Nanobody substitutions against bacteriophage lambda head decoration protein D

The nanobody covers a surface of bacteriophage lambda head decoration protein D made of a short helix and strand near the N-terminus, loops that mix hydrophobic and charged side chains, and neighboring strands. The structures and effects on binding described here come from a computational model, so treat them as plausible estimates rather than measurements.

Target sequence: MDLTLTKESYGGSKLSWLGSRHGVDNARTVTIDRSKLATATVTAGIIPAGTPLAKAGTKVAPYTAAEGEVFVGFLLTDQAVKGGGGDIVAPLIDHGRVIVAKLPVAFTAPTNATSFVFV

Starting nanobody: EVQLVESGGGVVQPGGSLRLSCAASGFTISGKVLYWYRQAAGIERELIASIDKDLNTVYVDSVKGRFTISRDNSENTMYLQMNSLRAEDTGLYYCATLYSTDEEGWVVWGQGTLVTVSS

The two are predicted to dock like this:
């Protein structure tokens, strides 16, 4: 549990990969389809903030740059994946400036149009 | 100093109710999406409810119909009404929001308030 207060006294988690603030205020709450999570992710019990997400019907799933995937944005907070649990509700940012080198996973540019500027 | 402080946790029997509060200081909650998370021992935080600036709410399935998120912008405070509590609701409850300066984005967390549901 990380409840550390810094000299900024925010008690927060820094979003180092996010280079603009406009998308933050308009984050959407989405549902991650648990059935689409890789076994390794389920075993780890966590989906890390900054994970890119793709459309999965009315829900979302981790973006893998597989053929036909439609990228929709990035996960804003670490999300628990509980054993035997259902789908995961999560905050998604769908526009803004993203510093690709600081993302927690390798990111391949999507082929669909996006509201992001990748730097 | 930007801060969130949770209160209202305690020990209750199954079927009982609690109301949690999340008071913000150093910024206004107006215009922001606000979140409740919970963390059971040994697992990562789980987003359970969100409320946006227009009062649209989203809940994880396990709490729908039992929990109600609300906000009072004039008091700079968010609430979680928890009814029909179950043993699996035991955990540390955090409020969170997204906050940014011109330079950086953050997830702001409170320190958490403990809810124990025991028979």
């Amino acid at each position: 549990m990380d409840l550390t207060l810094t000299k900024e006294s925010y008690g927060g988690s820094k979003l180092s990969w996010l280079g603009s603030r406009h998308g933050v205020d308009n984050a959407r709450t989405v549902t991650i389809d648990r059935s689409k999570l890789a076994t390794a992710t389920v075993t780890a019990g966590i989906i890390p903030a900054g994970t890119p997400l793709a459309k999965a019907g009315t829900k979302v799933a981790p973006y893998t740059a597989a053929e036909g995937e439609v990228f929709v944005g990035f996960l804003l907070t670490d999300q628990a994946v509980k054993g035997g649990g259902g789908d995961i509700v999560a905050p998604l940012i769908d526009h803004g400036r993203v510093i690709v080198a600081k993302l927690p996973v390798a990111f391949t540019a999507p082929t669909n149009a996006t509201s992001f500027v990748f730097v | 100093e930007v801060q969130l402080v949770e209160s209202g946790g305690g020990v209750v029997q199954p079927g009982g109710s609690l109301r949690l509060s999340c008071a913000a200081s150093g910024f206004t909650i107006s215009g922001k999406v606000l979140y409740w998370y919970r963390q059971a021992a040994g697992i990562e935080r789980e987003l359970i409810a969100s409320i946006d600036k227009d009062l649209n709410t989203v809940y994880v399935d396990s709490v729908k119909g039992r929990f109600t998120i609300s906000r009072d912008n004039s008091e700079n405070t968010m609430y979680l009404q928890m009814n029909s509590l179950r043993a699996e609701d035991t955990g540390l409850y955090y409020c969170a929001t997204l906050y940014s300066t011109d330079e950086e984005g953050w997830v702001v967390w409170g320190q958490g308030t403990l809810v124990t549901v025991s028979s």

Numbering is sequential along each chain rather than by an antibody scheme. In the starting model, the binder's CDR3 and the adjoining Trp109 form backbone hydrogen bonds along the target's Gly11 to Leu15, while framework and CDR2 residues cover the area around target Thr29, Thr77, Ala80 and Pro91. Each mutant is made from and compared with the best design so far, called the template.

Val107Leu, in CDR3, is predicted to destabilize the complex. The valine makes a backbone hydrogen bond with target Ser13 and rests against Leu15 and Thr77. Leucine keeps only the Thr77 contact, and binder Trp109 also loses its hydrogen bond to Ser13. The differently shaped side chain may disturb the pairing of the two backbones.

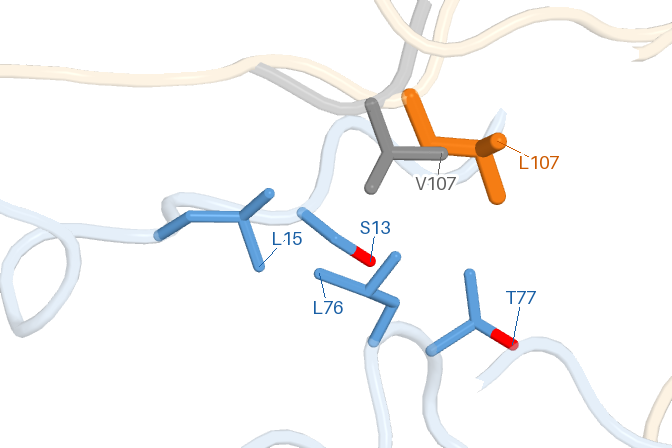
Val107Leu, with the old side chain in gray, the new one in orange, and target Ser13, Leu15, Leu76 and Thr77 in blue. The close-ups each come from a single predicted structure, whose polar contacts are dashed; the discussion ignores those that don't recur across predictions.

In CDR2, Val58Thr also lowers the predicted stability. Both side chains touch target Thr29, while elsewhere binder Trp106 loses contact with target Ser13. Threonine swaps a methyl for a hydroxyl, but the local contacts do not show why that hurts.

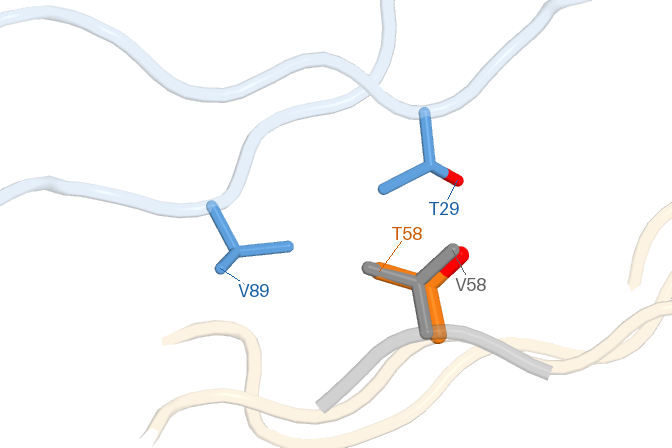
Val58Thr beside target Thr29 and Val89.

Asp102Ala, in CDR3, leaves the predicted stability about the same, so the template keeps its aspartate. A salt bridge with target Arg21 gives way to a hydrogen bond from the alanine's backbone to the same arginine. Either the new bond compensates or the charge pair contributes little.

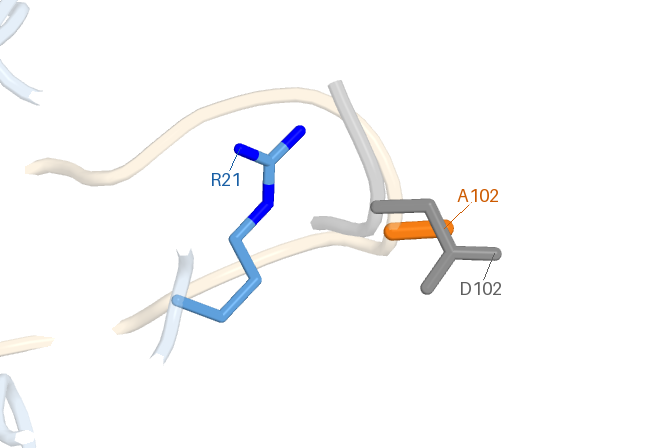
Asp102Ala next to target Arg21.

The CDR3 substitution Tyr99Asp is predicted to destabilize the complex. The tyrosine lies against Tyr10 in the target's helix, whereas aspartate forms a salt bridge with target Lys7, and the nanobody shifts position. Binder Ser100 and Trp106 gain contacts, but framework Tyr37 and Glu44 lose their packing with target Thr77 and Ile46. The gains apparently do not repay the lost aromatic and framework contacts.

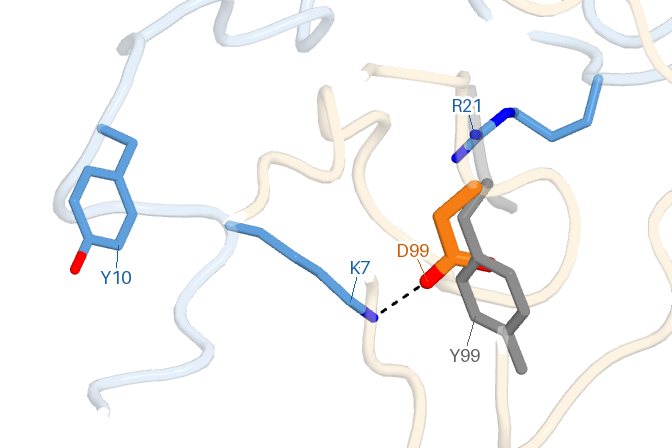
Tyr99Asp with target Lys7, Tyr10 and Arg21.

With Val58Trp, the model predicts a strongly destabilized complex. The valine sits against target Thr29, but the mutant cannot be placed reliably on the target, so there are no new contacts to read. The indole may simply be too bulky for this part of CDR2.

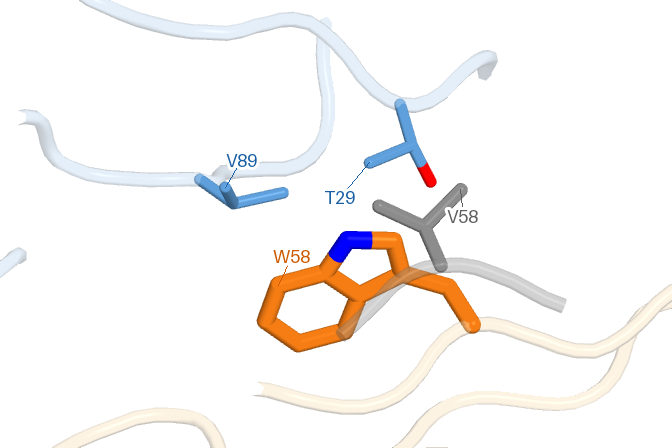
Val58Trp near target Thr29 and Val89.

Val33Tyr, in CDR1, is expected to destabilize the complex. Valine only grazes target Asp25 and Ala27, while tyrosine spreads over Asn26, Ala27 and Arg28. Binder Tyr35 and Ser100 gain hydrogen bonds, although binder Ile43 loses contact with target Lys82. These changes do not readily explain the result, a reminder that a busier interface need not be a better one.

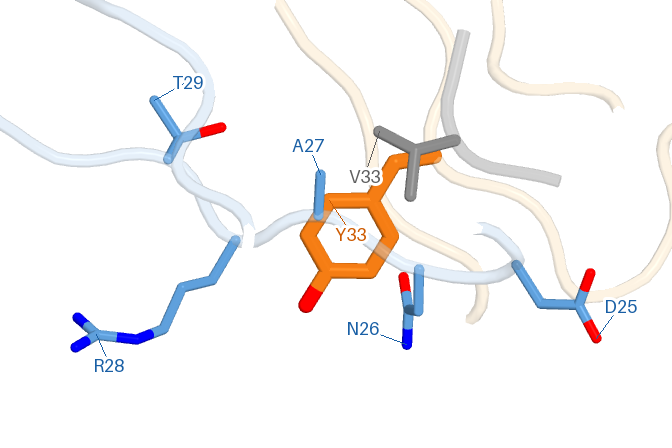
Val33Tyr along the target stretch from Asp25 to Thr29.

Tyr35Ala, also in CDR1, is predicted to destabilize the complex severely. The tyrosine leans on target Pro91, and with alanine the model finds no dependable binding arrangement. Aromatic rings often pack well against proline, so removing this one may take away an anchor.

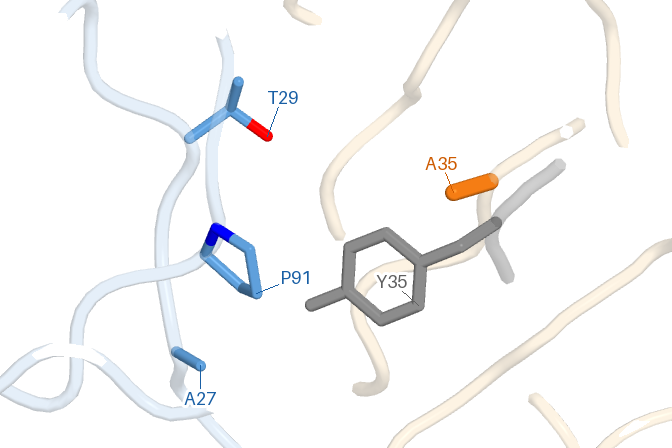
Tyr35Ala with target Ala27, Thr29 and Pro91.

Leu98Phe, in CDR3, is predicted to stabilize the complex, and this mutant becomes the template. Leucine touches target Val24 and Leu76. Phenylalanine keeps both and also reaches Leu15, Thr77 and Pro91. The broader ring probably fills this largely hydrophobic patch more completely, bridging residues that lie far apart in the target's sequence.

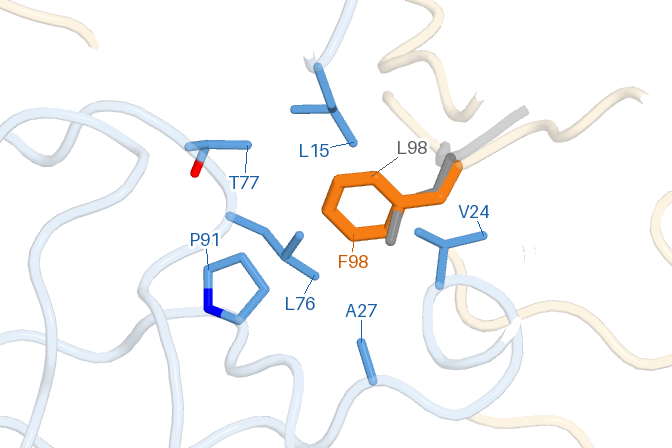
Leu98Phe among target Leu15, Val24, Ala27, Leu76, Thr77 and Pro91.

Asp102Glu makes no appreciable difference to the predicted stability and is not kept. In the current template the aspartate only brushes target Arg21, and the longer glutamate does the same. Together with the alanine mutant, this suggests that little depends on this side chain.

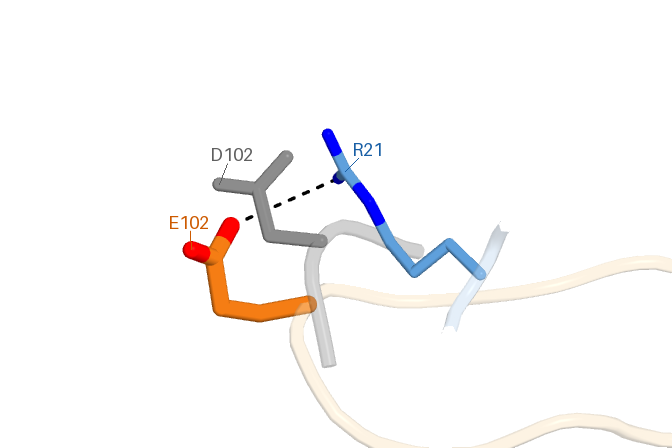
Asp102Glu next to target Arg21.

For Tyr35Arg, the prediction is a much less stable complex. Where tyrosine meets target Pro91, arginine yields no trustworthy model of the interface. Since both a small residue and a long charged one fare badly, the position seems to need something tyrosine offers, most likely its flat ring.

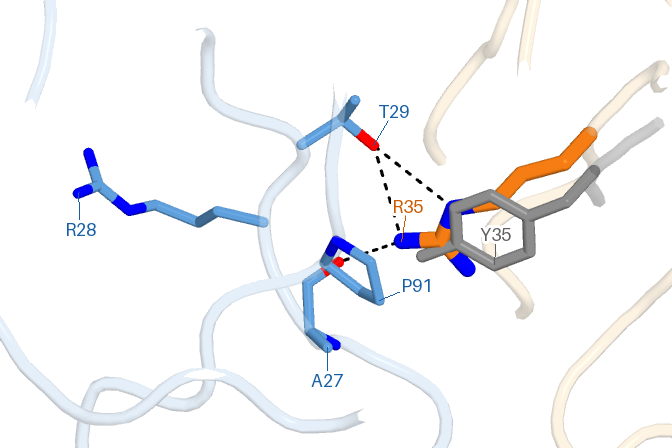
Tyr35Arg with target Ala27, Arg28, Thr29 and Pro91.

Gly105Val, in CDR3, is predicted to stabilize the complex greatly, and it joins Leu98Phe in the template. Glycine offers only a backbone hydrogen bond with target Leu15. Valine preserves that bond and adds contacts with Leu15, Leu18 and Arg21, all loop residues of the target. Elsewhere, binder Trp106 gains contact with target Gly12, and binder Phe98 loses target Pro91. The likely benefit is burial of hydrophobic surface that glycine leaves uncovered, perhaps helped by a less flexible CDR3.

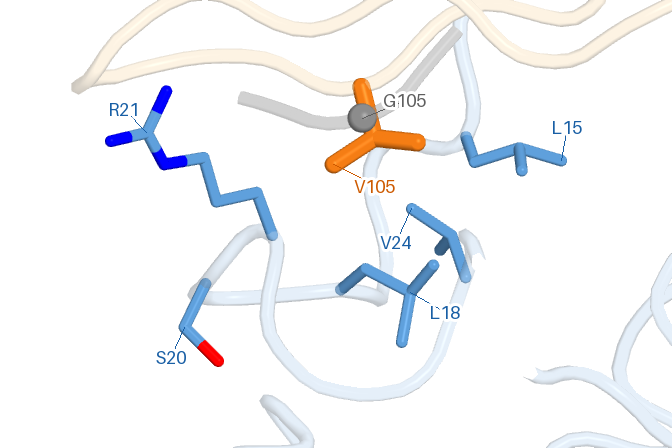
Gly105Val with target Leu15, Leu18, Ser20, Arg21 and Val24.

Val107Ile is predicted to be neutral, so valine stays. Isoleucine retains the backbone bond with target Ser13 and the contacts with Leu15 and Thr77. Like valine and unlike leucine, it branches at the beta carbon, a shape that generally suits an extended backbone.

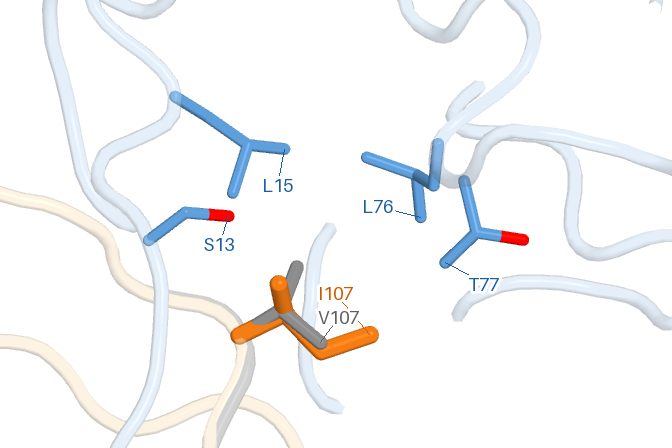
Val107Ile with target Ser13, Leu15, Leu76 and Thr77.

Modelled stability hardly moves with Val58Gln, and the template is unchanged. Glutamine touches target Thr29 just as valine does, and binder Val105 picks up target Val24. A polar residue is therefore tolerated here, at least on this template, so polarity alone is a poor explanation for the threonine result.

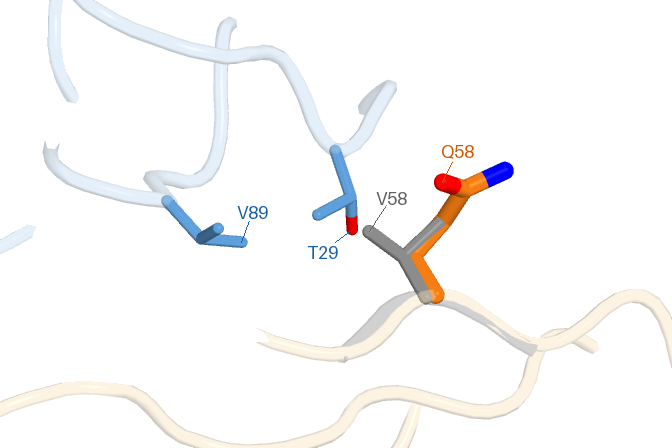
Val58Gln beside target Thr29 and Val89.

Val107Thr is expected neither to stabilize nor to destabilize the complex, and is not carried forward. Threonine gives up valine's contacts with target Leu15 and Thr77 but holds the backbone bond with Ser13, while binder Val105 gains target Val24. Beta branching and backbone pairing may thus matter more here than hydrophobic contact, though the leucine mutant comes from an earlier template.

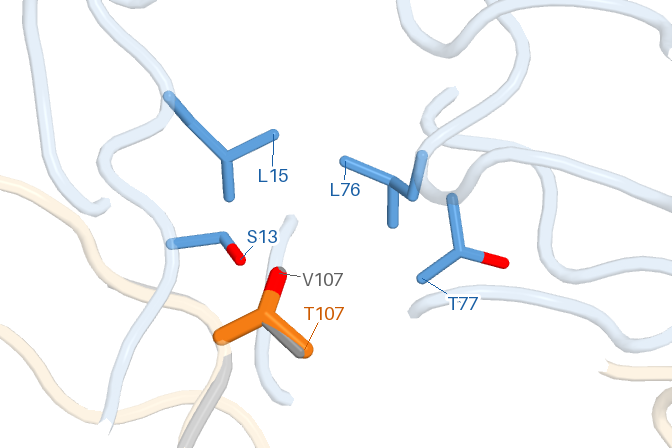
Val107Thr with target Ser13, Leu15, Leu76 and Thr77.

In CDR2, Ser50Asn is predicted to destabilize the complex. Both residues touch and hydrogen bond to target Thr29. Binder Glu46 loses its packing against target Lys82, while binder Tyr37 gains a hydrogen bond to target Gln79 and binder Val105 reaches target Val24. The larger amide may fit less well, but the contacts give no clear cause.

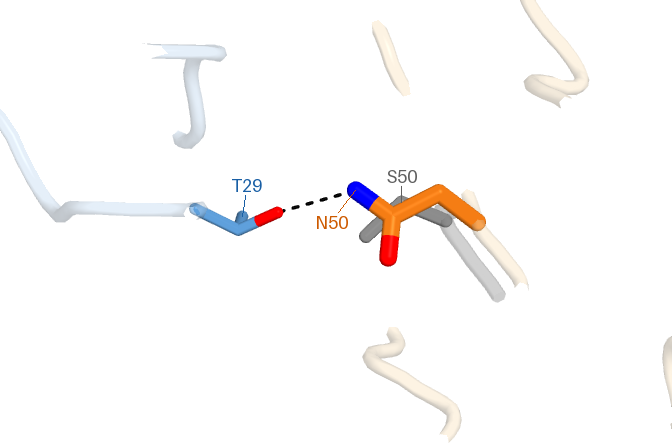
Ser50Asn beside target Thr29.

Val108Leu, in CDR3, has essentially no predicted effect and is not adopted. Valine only skims target Tyr10, Gly11 and Gly12, and leucine is just as loosely engaged with the two glycines. Binder Phe98 regains target Pro91 without evident benefit. This side chain appears to be peripheral to the interface.

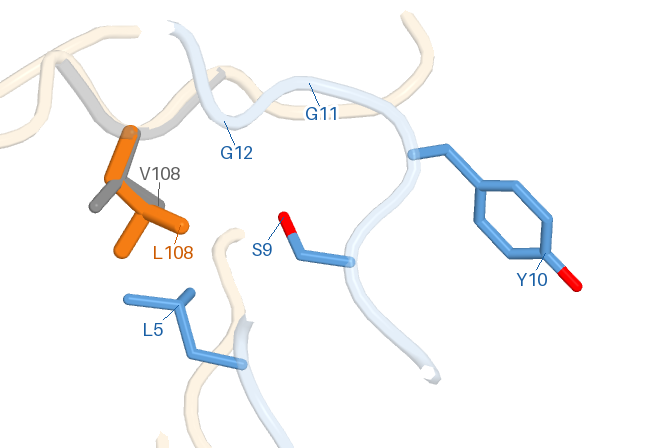
Val108Leu near target Leu5, Ser9, Tyr10, Gly11 and Gly12.

The best design overall is Leu98Phe+Gly105Val. Its interface is modelled with confidence, and the complex is predicted to be far more stable than the starting one.

Final nanobody: EVQLVESGGGVVQPGGSLRLSCAASGFTISGKVLYWYRQAAGIERELIASIDKDLNTVYVDSVKGRFTISRDNSENTMYLQMNSLRAEDTGLYYCATFYSTDEEVWVVWGQGTLVTVSS

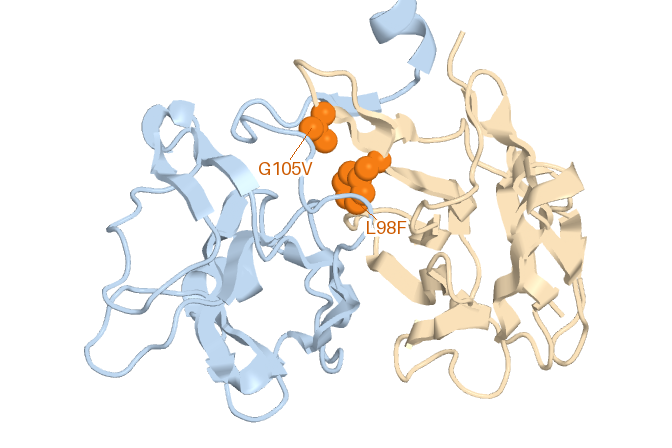
The whole final complex, with the target in pale blue, the binder in pale orange and the Leu98Phe+Gly105Val side chains as orange spheres.

Against this target, the predictions favor a CDR3 that pairs its backbone with the target's Gly11 to Leu15 stretch and covers the hydrophobic surface beside it. That means phenylalanine at binder position 98, against target Leu15, Val24, Leu76 and Thr77, and valine at 105, against target Leu15, Leu18 and Arg21. Position 107 appears to want a beta-branched residue. Outside CDR3, the models favor keeping binder Tyr35 on target Pro91 and the small Ser50 at target Thr29. The binder's framework adds contacts through Tyr37, Arg45, Glu46 and Leu47, though no mutant tests them.

Binder positions 102 and 108 tolerate the substitutions tried without predicted gain, and 58 accepts valine or glutamine. The changes the predictions count most heavily against are losing the ring at 35 and placing tryptophan at 58, followed by tyrosine at 33, asparagine at 50, threonine at 58, aspartate at 99 and leucine at 107. The predicted gains come from adding nonpolar contact where there seems to be room for it, while leaving the backbone pairing intact.